Student: The target is an acyltransferase domain-containing protein from Actinomycetes, possibly just one domain of it: MVSLAAVWESYGVRPSAVVGHSRGEIAAACVAGALSLADAAELVVARGRLLLGARGAGAMVSVALSAQRVRERLSGGLEIAAENGPASVVVAGDPAEVAAFTEACERDGVRVRQVSDAFAFHTSQMDAIGEELAAAVAGLSPRASEVPLYSTVTGELLDTATMDADYWRRNLREPVRFEAAVRALLGAGHGLFIEVSPHPVLTGAVQQTAEEHGTHAVALGTLRRDQDDQERLL

The starting binder is a nanobody: EVQLVESGGGLVQAGGSLRLSCAASGSTSNVLITGWYRQAPGKQRVVVASILLGGNTEYSNSVKGRFTISRDNAKNTVYLQMNSLKPEDTAVYYCWLITLSLRDYWGQGTQVTVSS

Predicted complex (target, then binder):
């Protein structure tokens, strides 16, 4: 499950910057004003339709290691799908290779958590789907955002007018540079992070990144599973 | 799993008003975008109005100034107030939402017929 992380200058509901994780970047783009709601809907529908055929072809696991330590362990066709924090990396690929990677990590006492048993997002398995997605949404009209958006494709502040069809192909294919984006936000002076998600899972990674950056930051989740009867806290 | 139940459609004379309602049930705490599409006879389904988490709204040009989308978060309900109705507003109106998990859900549709 993927979530939108928003950054706020105060405890109000108006963010001073946004960052999205994986497909959550679509939500970030809407909140920032980079995509019309109609364009975002088209993107969500097209993406969902194209992914139906890939269900079951991949797997993803979160590993409590640094990206460098993970790269030392990768073999076969496995790829880093996300760099979430200093000790939080997602590995994705063929289910059998992911299972072998998981067993090796567990033998070494490294914590591993399943992220997906159906897809290998942010790997070469997304190449063909990414090309089809770009063709399907070639008519997107992205615009400069009213709220700064930090890209998890590039890891830095983004000119959101560039969030065209090819950007969303890259969003699907390229590793999520969440730690890099958080570091850029910390460097720009942001210190309050609010994860807007039914299951906030990134607050710990944000906190660890801030600790390593040497910056005071607070990371909060807005929703809990047992309290999901309400539609939005905003 | 989200279920959407539309109501409020019907027959109205040109210049009249209707209010559509869409009640969402199930796993509804996580809505990012909700709104309304319509499909006129022989036409493609097109967007009418949308409301984003946080309250920002968008309208198609054909309904701006006449239609108002609103949301009651406590009731998990979105509304479409349709004023100054025209015969060309005749269509099946579909409630629709996208969750924060970026899954889309659609209602069964409610008929609106505007007679001249």
């Amino acid at each position: 499950m993927v979530s939108l992380a928003a950054v706020w200058e105060s405890y109000g509901v108006r963010p001073s910057a946004v960052v999205g994780h994986s497909r959550g970047e679509i939500a970030a783009a809407c909140v920032a004003g980079a995509l019309s709601l109609a364009d975002a809907a088209e993107l969500v529908v097209a993406r969902g339709r194209l992914l139906l055929g890939a269900r079951g072809a991949g797997a993803m696991v979160s590993v409590a290691l640094s990206a460098q330590r993970v790269r030392e362990r990768l073999s076969g066709g496995l790829e880093i799908a996300a760099e979430n924090g200093p000790a939080s990396v997602v590995v994705a690929g063929d289910p059998a290779e992911v299972a072998a990677f998981t067993e090796a990590c567990e033998r070494d006492g490294v914590r591993v958590r399943q992220v997906s048993d159906a897809f290998a997002f942010h790997t070469s398995q997304m190449d063909a789907i990414g090309e089809e997605l770009a063709a399907a949404v070639a008519g997107l009209s992205p615009r400069a955002s009213e709220v700064p958006l930090y890209s998890t494709v590039t890891g830095e502040l983004l000119d959101t007018a560039t969030m065209d069809a090819d950007y969303w192909r890259r969003n699907l294919r390229e590793p999520v540079r969440f730690e890099a984006a958080v570091r850029a936000l910390l460097g720009a002076g942001h210190g309050l992070f609010i994860e807007v998600s039914p299951h906030p899972v990134l607050t710990g990674a944000v906190q660890q990144t801030a600790e390593e950056h040497g910056t005071h930051a607070v990371a909060l989740g807005t929703l809990r599973r047992d309290q999901d009867d309400q539609e939005r806290l905003l | 799993e989200v279920q959407l139940v539309e109501s409020g459609g019907g027959l109205v004379q040109a210049g009249g008003s209707l209010r559509l309602s869409c009640a969402a049930s199930g796993s509804t705490s996580n809505v990012l975008i909700t709104g309304w599409y319509r499909q006129a006879p022989g036409k493609q389904r097109v967007v009418v109005a949308s409301i984003l988490l946080g309250g920002n709204t968008e309208y198609s040009n054909s309904v701006k100034g006449r239609f108002t989308i609103s949301r009651d978060n406590a009731k998990n309900t979105v509304y479409l107030q349709m004023n100054s109705l025209k015969p060309e507003d005749t269509a099946v109106y579909y409630c629709w939402l996208i969750t924060l998990s970026l899954r889309d859900y659609w209602g069964q549709g409610t008929q609106v017929t505007v007679s001249s």

How does it sit?

Tutor: Numbering each chain sequentially, the binder's CDR2 covers target Cys30 and Leu37, and its Glu58 forms a salt bridge with target Arg143. CDR1 reaches target Ala27, Leu37 and Pro198. CDR3 lies along target Ala41, Val44 and Val45, also meeting Arg23, Ile26 and Val196. The structures and the effect of every mutation are computed, with nothing measured in a lab.

Student: What does leucine 102 to isoleucine do, in CDR3?

Tutor: It gives a predicted gain and becomes the running best. Both side chains pack against target Arg23, Ile26 and Val44, but the pose shifts and binder Asp104 picks up Val44. Branching nearer the backbone may fit this helical surface better, though the contacts don't settle why.

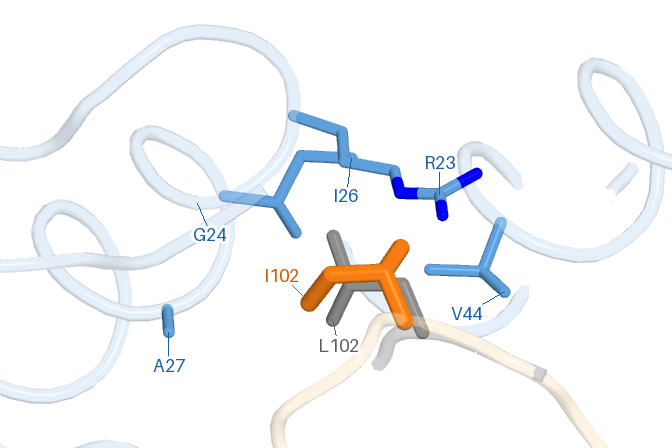
Leucine 102 to isoleucine near target Arg23, Ile26 and Val44, with the old side chain gray, the new one orange and target residues blue. Throughout, dashed lines are the polar contacts of just the one model drawn; the text follows the consensus of the predictions, so the two can differ.

Student: And the same swap in CDR2, leucine 52 to isoleucine?

Tutor: Predicted binding is much weaker than for the running best. Leucine rests on target Cys30 and Leu37. Isoleucine keeps both and adds Val31, while the binder repositions. The two are equally large and similarly hydrophobic, so shape probably matters here.

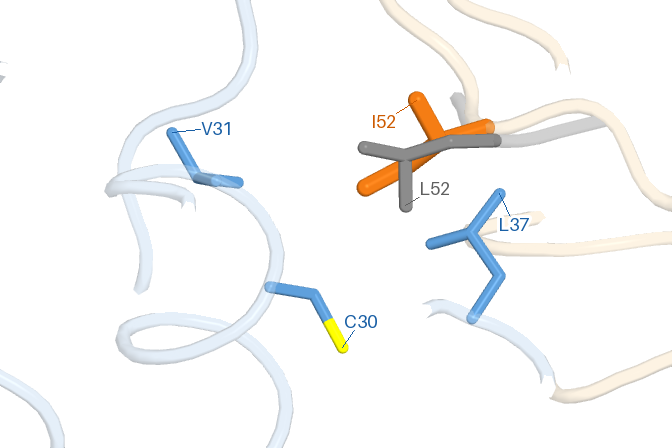
Leucine 52 to isoleucine beside target Cys30, Val31 and Leu37.

Student: What about aspartate 104 to phenylalanine, in CDR3?

Tutor: That is predicted to be severely damaging. Aspartate lies against target Val44 and Val45, which might seem to invite a hydrophobic ring, yet the mutant has no reliably placed complex. The ring may be too bulky.

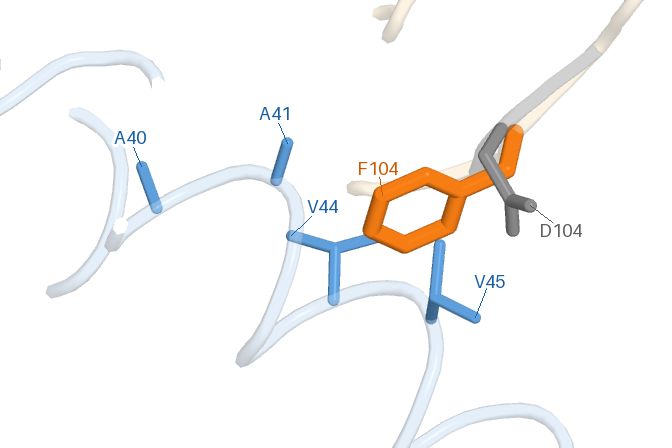
Aspartate 104 to phenylalanine, laid onto the earlier design's pose, near target Ala41, Val44 and Val45.

Student: How does leucine 100 to valine fare?

Tutor: The modelled interface deteriorates sharply. This CDR3 leucine packs against target Val196, whereas valine only grazes Val196 and Pro198. The pose moves and binder Ile102 gains target Ala27, without making up the loss. Valine is probably too short to fill the space.

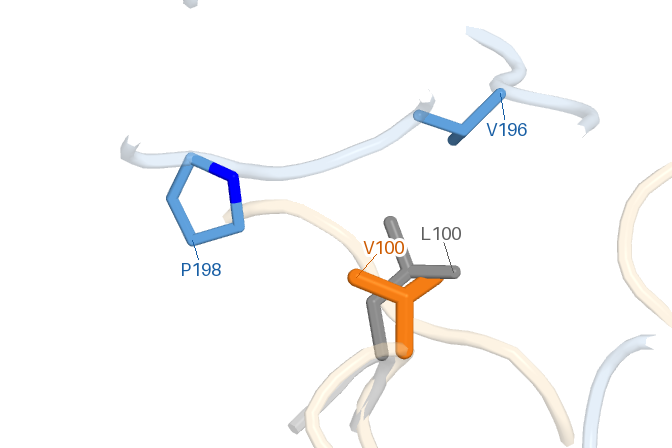
Leucine 100 to valine beside target Val196 and Pro198.

Student: And leucine 52 to phenylalanine?

Tutor: The calculation strongly disfavors it. Like isoleucine, the ring adds target Val31 to leucine's Cys30 and Leu37 and shifts the pose. This time binder Glu58 also loses its salt bridge to target Arg143. Both replacements touch more and fare worse, suggesting that leucine's shape seats CDR2 better.

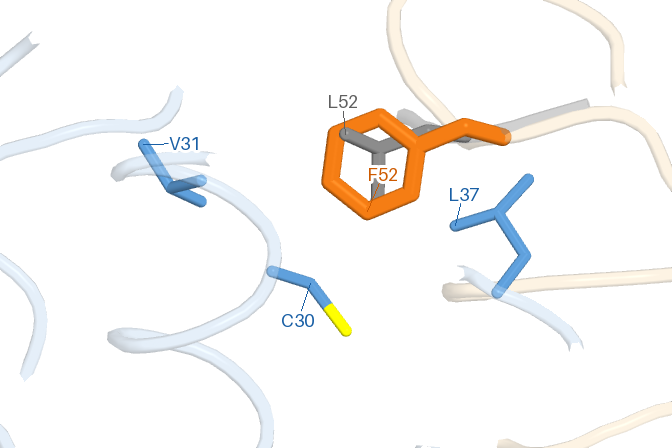
Leucine 52 to phenylalanine beside target Cys30, Val31 and Leu37.

Student: What happens with isoleucine 98 to tryptophan?

Tutor: It brings a large predicted loss. In CDR3, isoleucine nestles against target Ala41 and Val44, and with tryptophan the binder's placement becomes uncertain. A double ring probably needs more room than that helix face leaves.

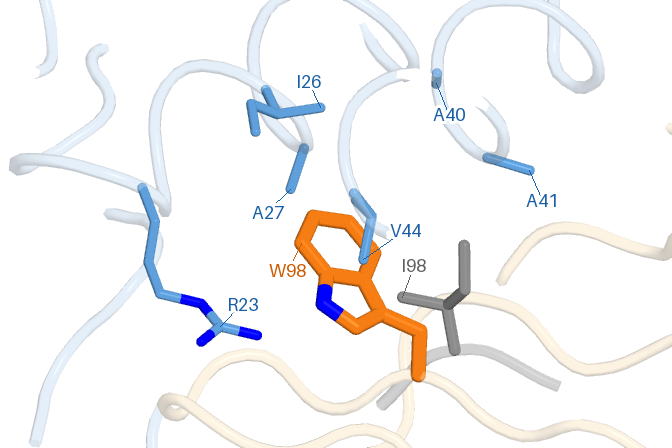
Isoleucine 98 to tryptophan among target Ile26, Ala27, Ala41 and Val44.

Student: What about serine 27 to threonine, in CDR1?

Tutor: It is predicted to be tolerated, with no real change, so the running best keeps serine. Neither residue touches the target consistently, so the added methyl group seems to have nothing to pack against.

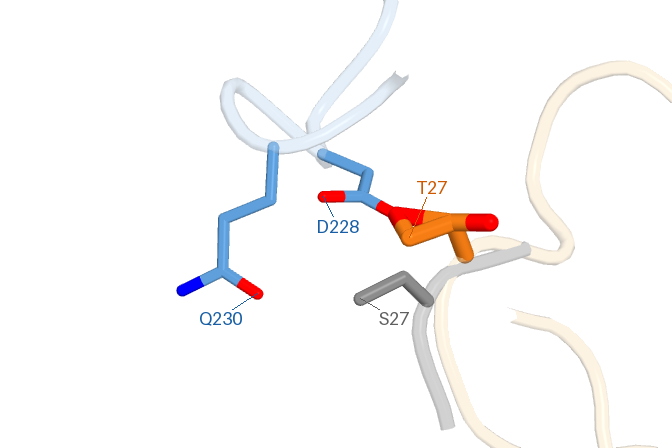
Serine 27 to threonine, with target Asp228 and Gln230.

Student: And a negative charge there, serine 27 to aspartate?

Tutor: Predicted binding is about the same, and the mutation is left behind. The pose shifts, but aspartate, like serine, finds no lasting partner on the target.

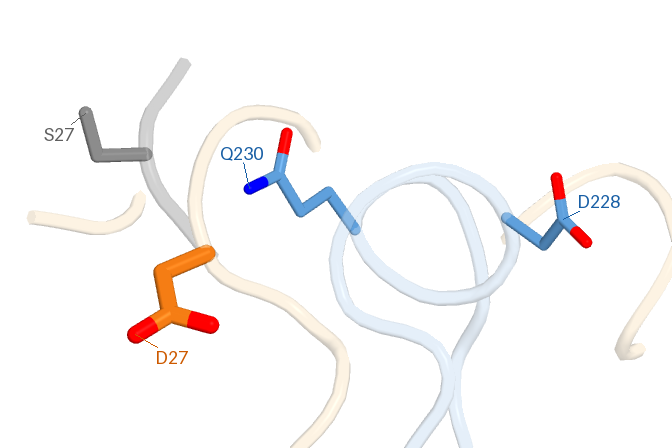
Serine 27 to aspartate, with target Asp228 and Gln230.

Student: How about aspartate 104 to tyrosine?

Tutor: The modelled interface deteriorates badly. Aspartate's packing on target Val44 and Val45 gives way to a complex with no dependable arrangement. Tyrosine's hydroxyl makes it more polar than phenylalanine, but the bulk they share may be the trouble.

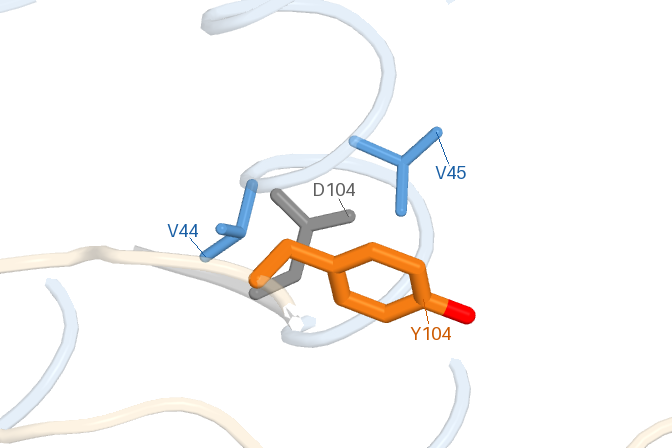
Aspartate 104 to tyrosine, laid onto the earlier design's pose, beside target Val44 and Val45.

Student: What does serine 29 to histidine do, in CDR1?

Tutor: The calculation is essentially indifferent, so serine stays. Serine brushes target Arg224, while histidine packs against Arg225 in a shifted pose. This fuller contact with a target loop apparently adds little.

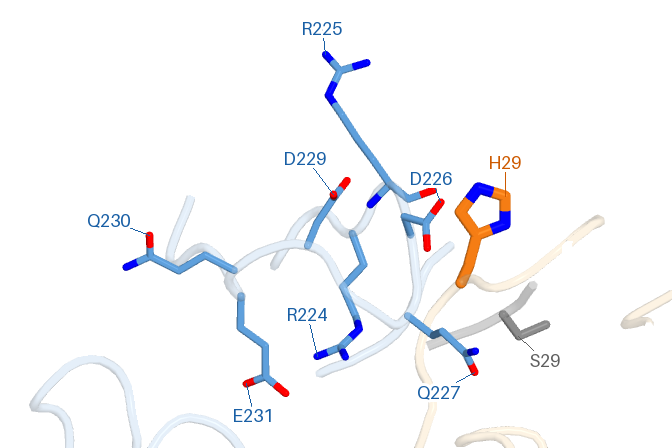
Serine 29 to histidine near target Arg224, Arg225 and Asp226.

Student: And asparagine 56 to arginine, in CDR2?

Tutor: It is predicted to be advantageous, and joins Ile102 in the running best. Asparagine only skims target Leu37. With the pose adjusted, the longer arginine hydrogen bonds to the backbone of target Cys30. That bond plausibly outweighs the cost of bringing a positive charge close to target Arg143.

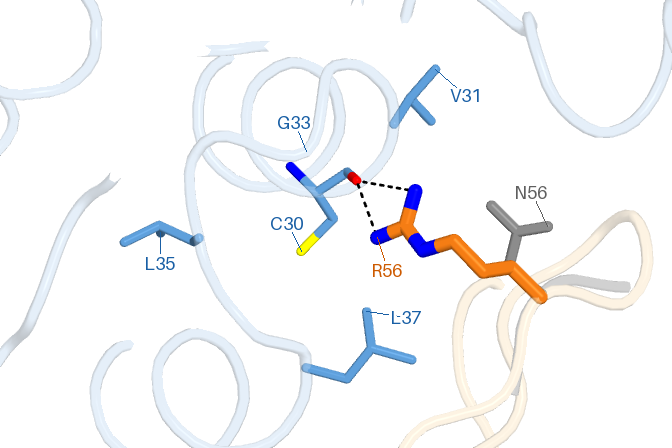
Asparagine 56 to arginine near target Cys30, Val31 and Leu37.

Student: On that design, what about serine 27 to lysine?

Tutor: The modelled interface is about as good as before, and lysine isn't adopted. The binder shifts, but neither side chain holds any contact with the target. Three chemically different replacements now suggest that this position lies outside the interface.

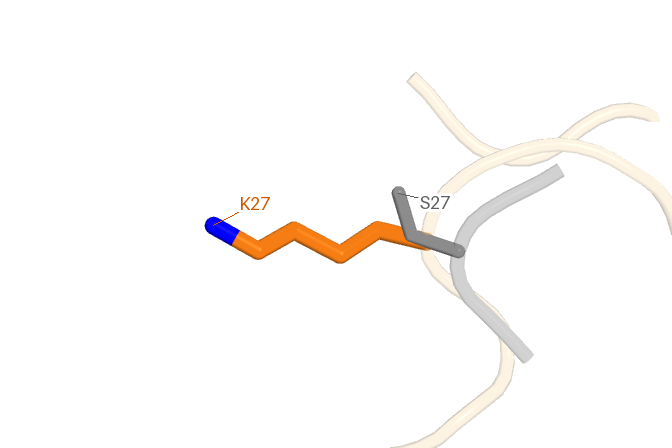
Serine 27 to lysine, with no target residue close enough to draw.

Student: What about aspartate 104 to glutamate, which keeps the charge?

Tutor: Predicted binding is far weaker. In the running best, aspartate now only lightly touches target Val44 and Val45. Glutamate, one carbon longer, packs against Val45, and the pose changes. Charge alone therefore seems insufficient, and the extra length may push the binder out of place.

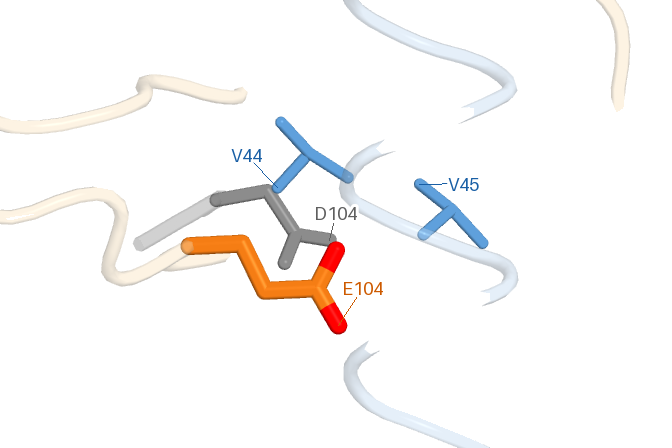
Aspartate 104 to glutamate beside target Val44 and Val45.

Student: And aspartate 104 to methionine?

Tutor: That is a heavy predicted loss. Aspartate's light touch on target Val44 and Val45 disappears, the binder moves, and methionine makes no stable contact. All four replacements are larger than aspartate, so limited room is one reading. Aspartate might also help shape CDR3, which the contacts can't show.

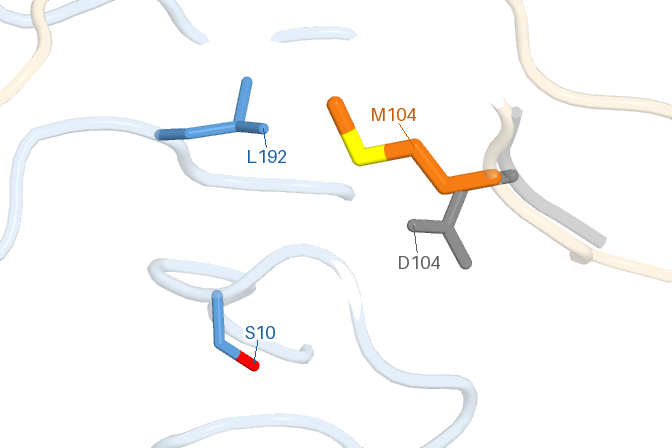
Aspartate 104 to methionine, with the old binder laid onto the new pose, and target Ser10 and Leu192 drawn.

Student: Which design is best overall?

Tutor: The one carrying leucine 102 to isoleucine and asparagine 56 to arginine: EVQLVESGGGLVQAGGSLRLSCAASGSTSNVLITGWYRQAPGKQRVVVASILLGGRTEYSNSVKGRFTISRDNAKNTVYLQMNSLKPEDTAVYYCWLITLSIRDYWGQGTQVTVSS

Its interface is confidently modelled, and its predicted binding is much stronger than at the start.

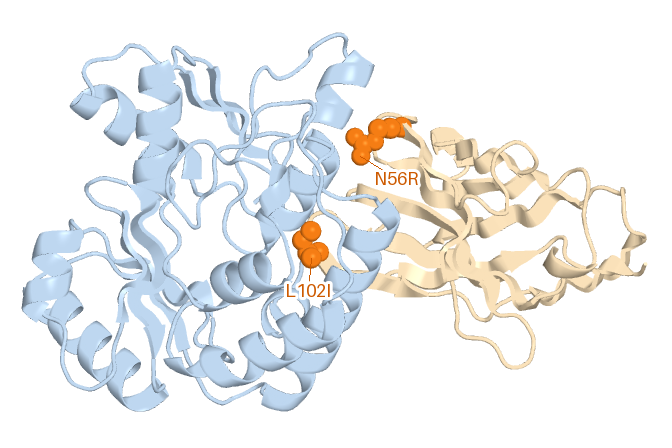
The whole final complex, with the target pale blue, the binder pale orange and the side chains that differ from the start as orange spheres.

Student: So what does this target want from a binder?

Tutor: The predictions favor closely fitted aliphatic side chains on its largely hydrophobic surface: binder Leu52 on target Cys30 and Leu37, Ile98 on Ala41 and Val44, Leu100 on Val196, and Ile102 on Arg23, Ile26 and Val44. Binder Leu32, Ile33, Val47, Ser50 and Trp96 also pack there, though none is varied.

Polar contacts complete the modelled interface. Binder Arg56 reaches the backbone of target Cys30, Glu58 bonds to the Leu37 backbone and pairs with Arg143, and the backbone of Ser101 bonds to target Arg23.

On the binder, the calculation favors keeping the short Asp104, and disfavors isoleucine or phenylalanine at 52, tryptophan at 98 and valine at 100. The changes tried at 27 and 29 make little difference. Fit appears to count for more than touching extra target residues.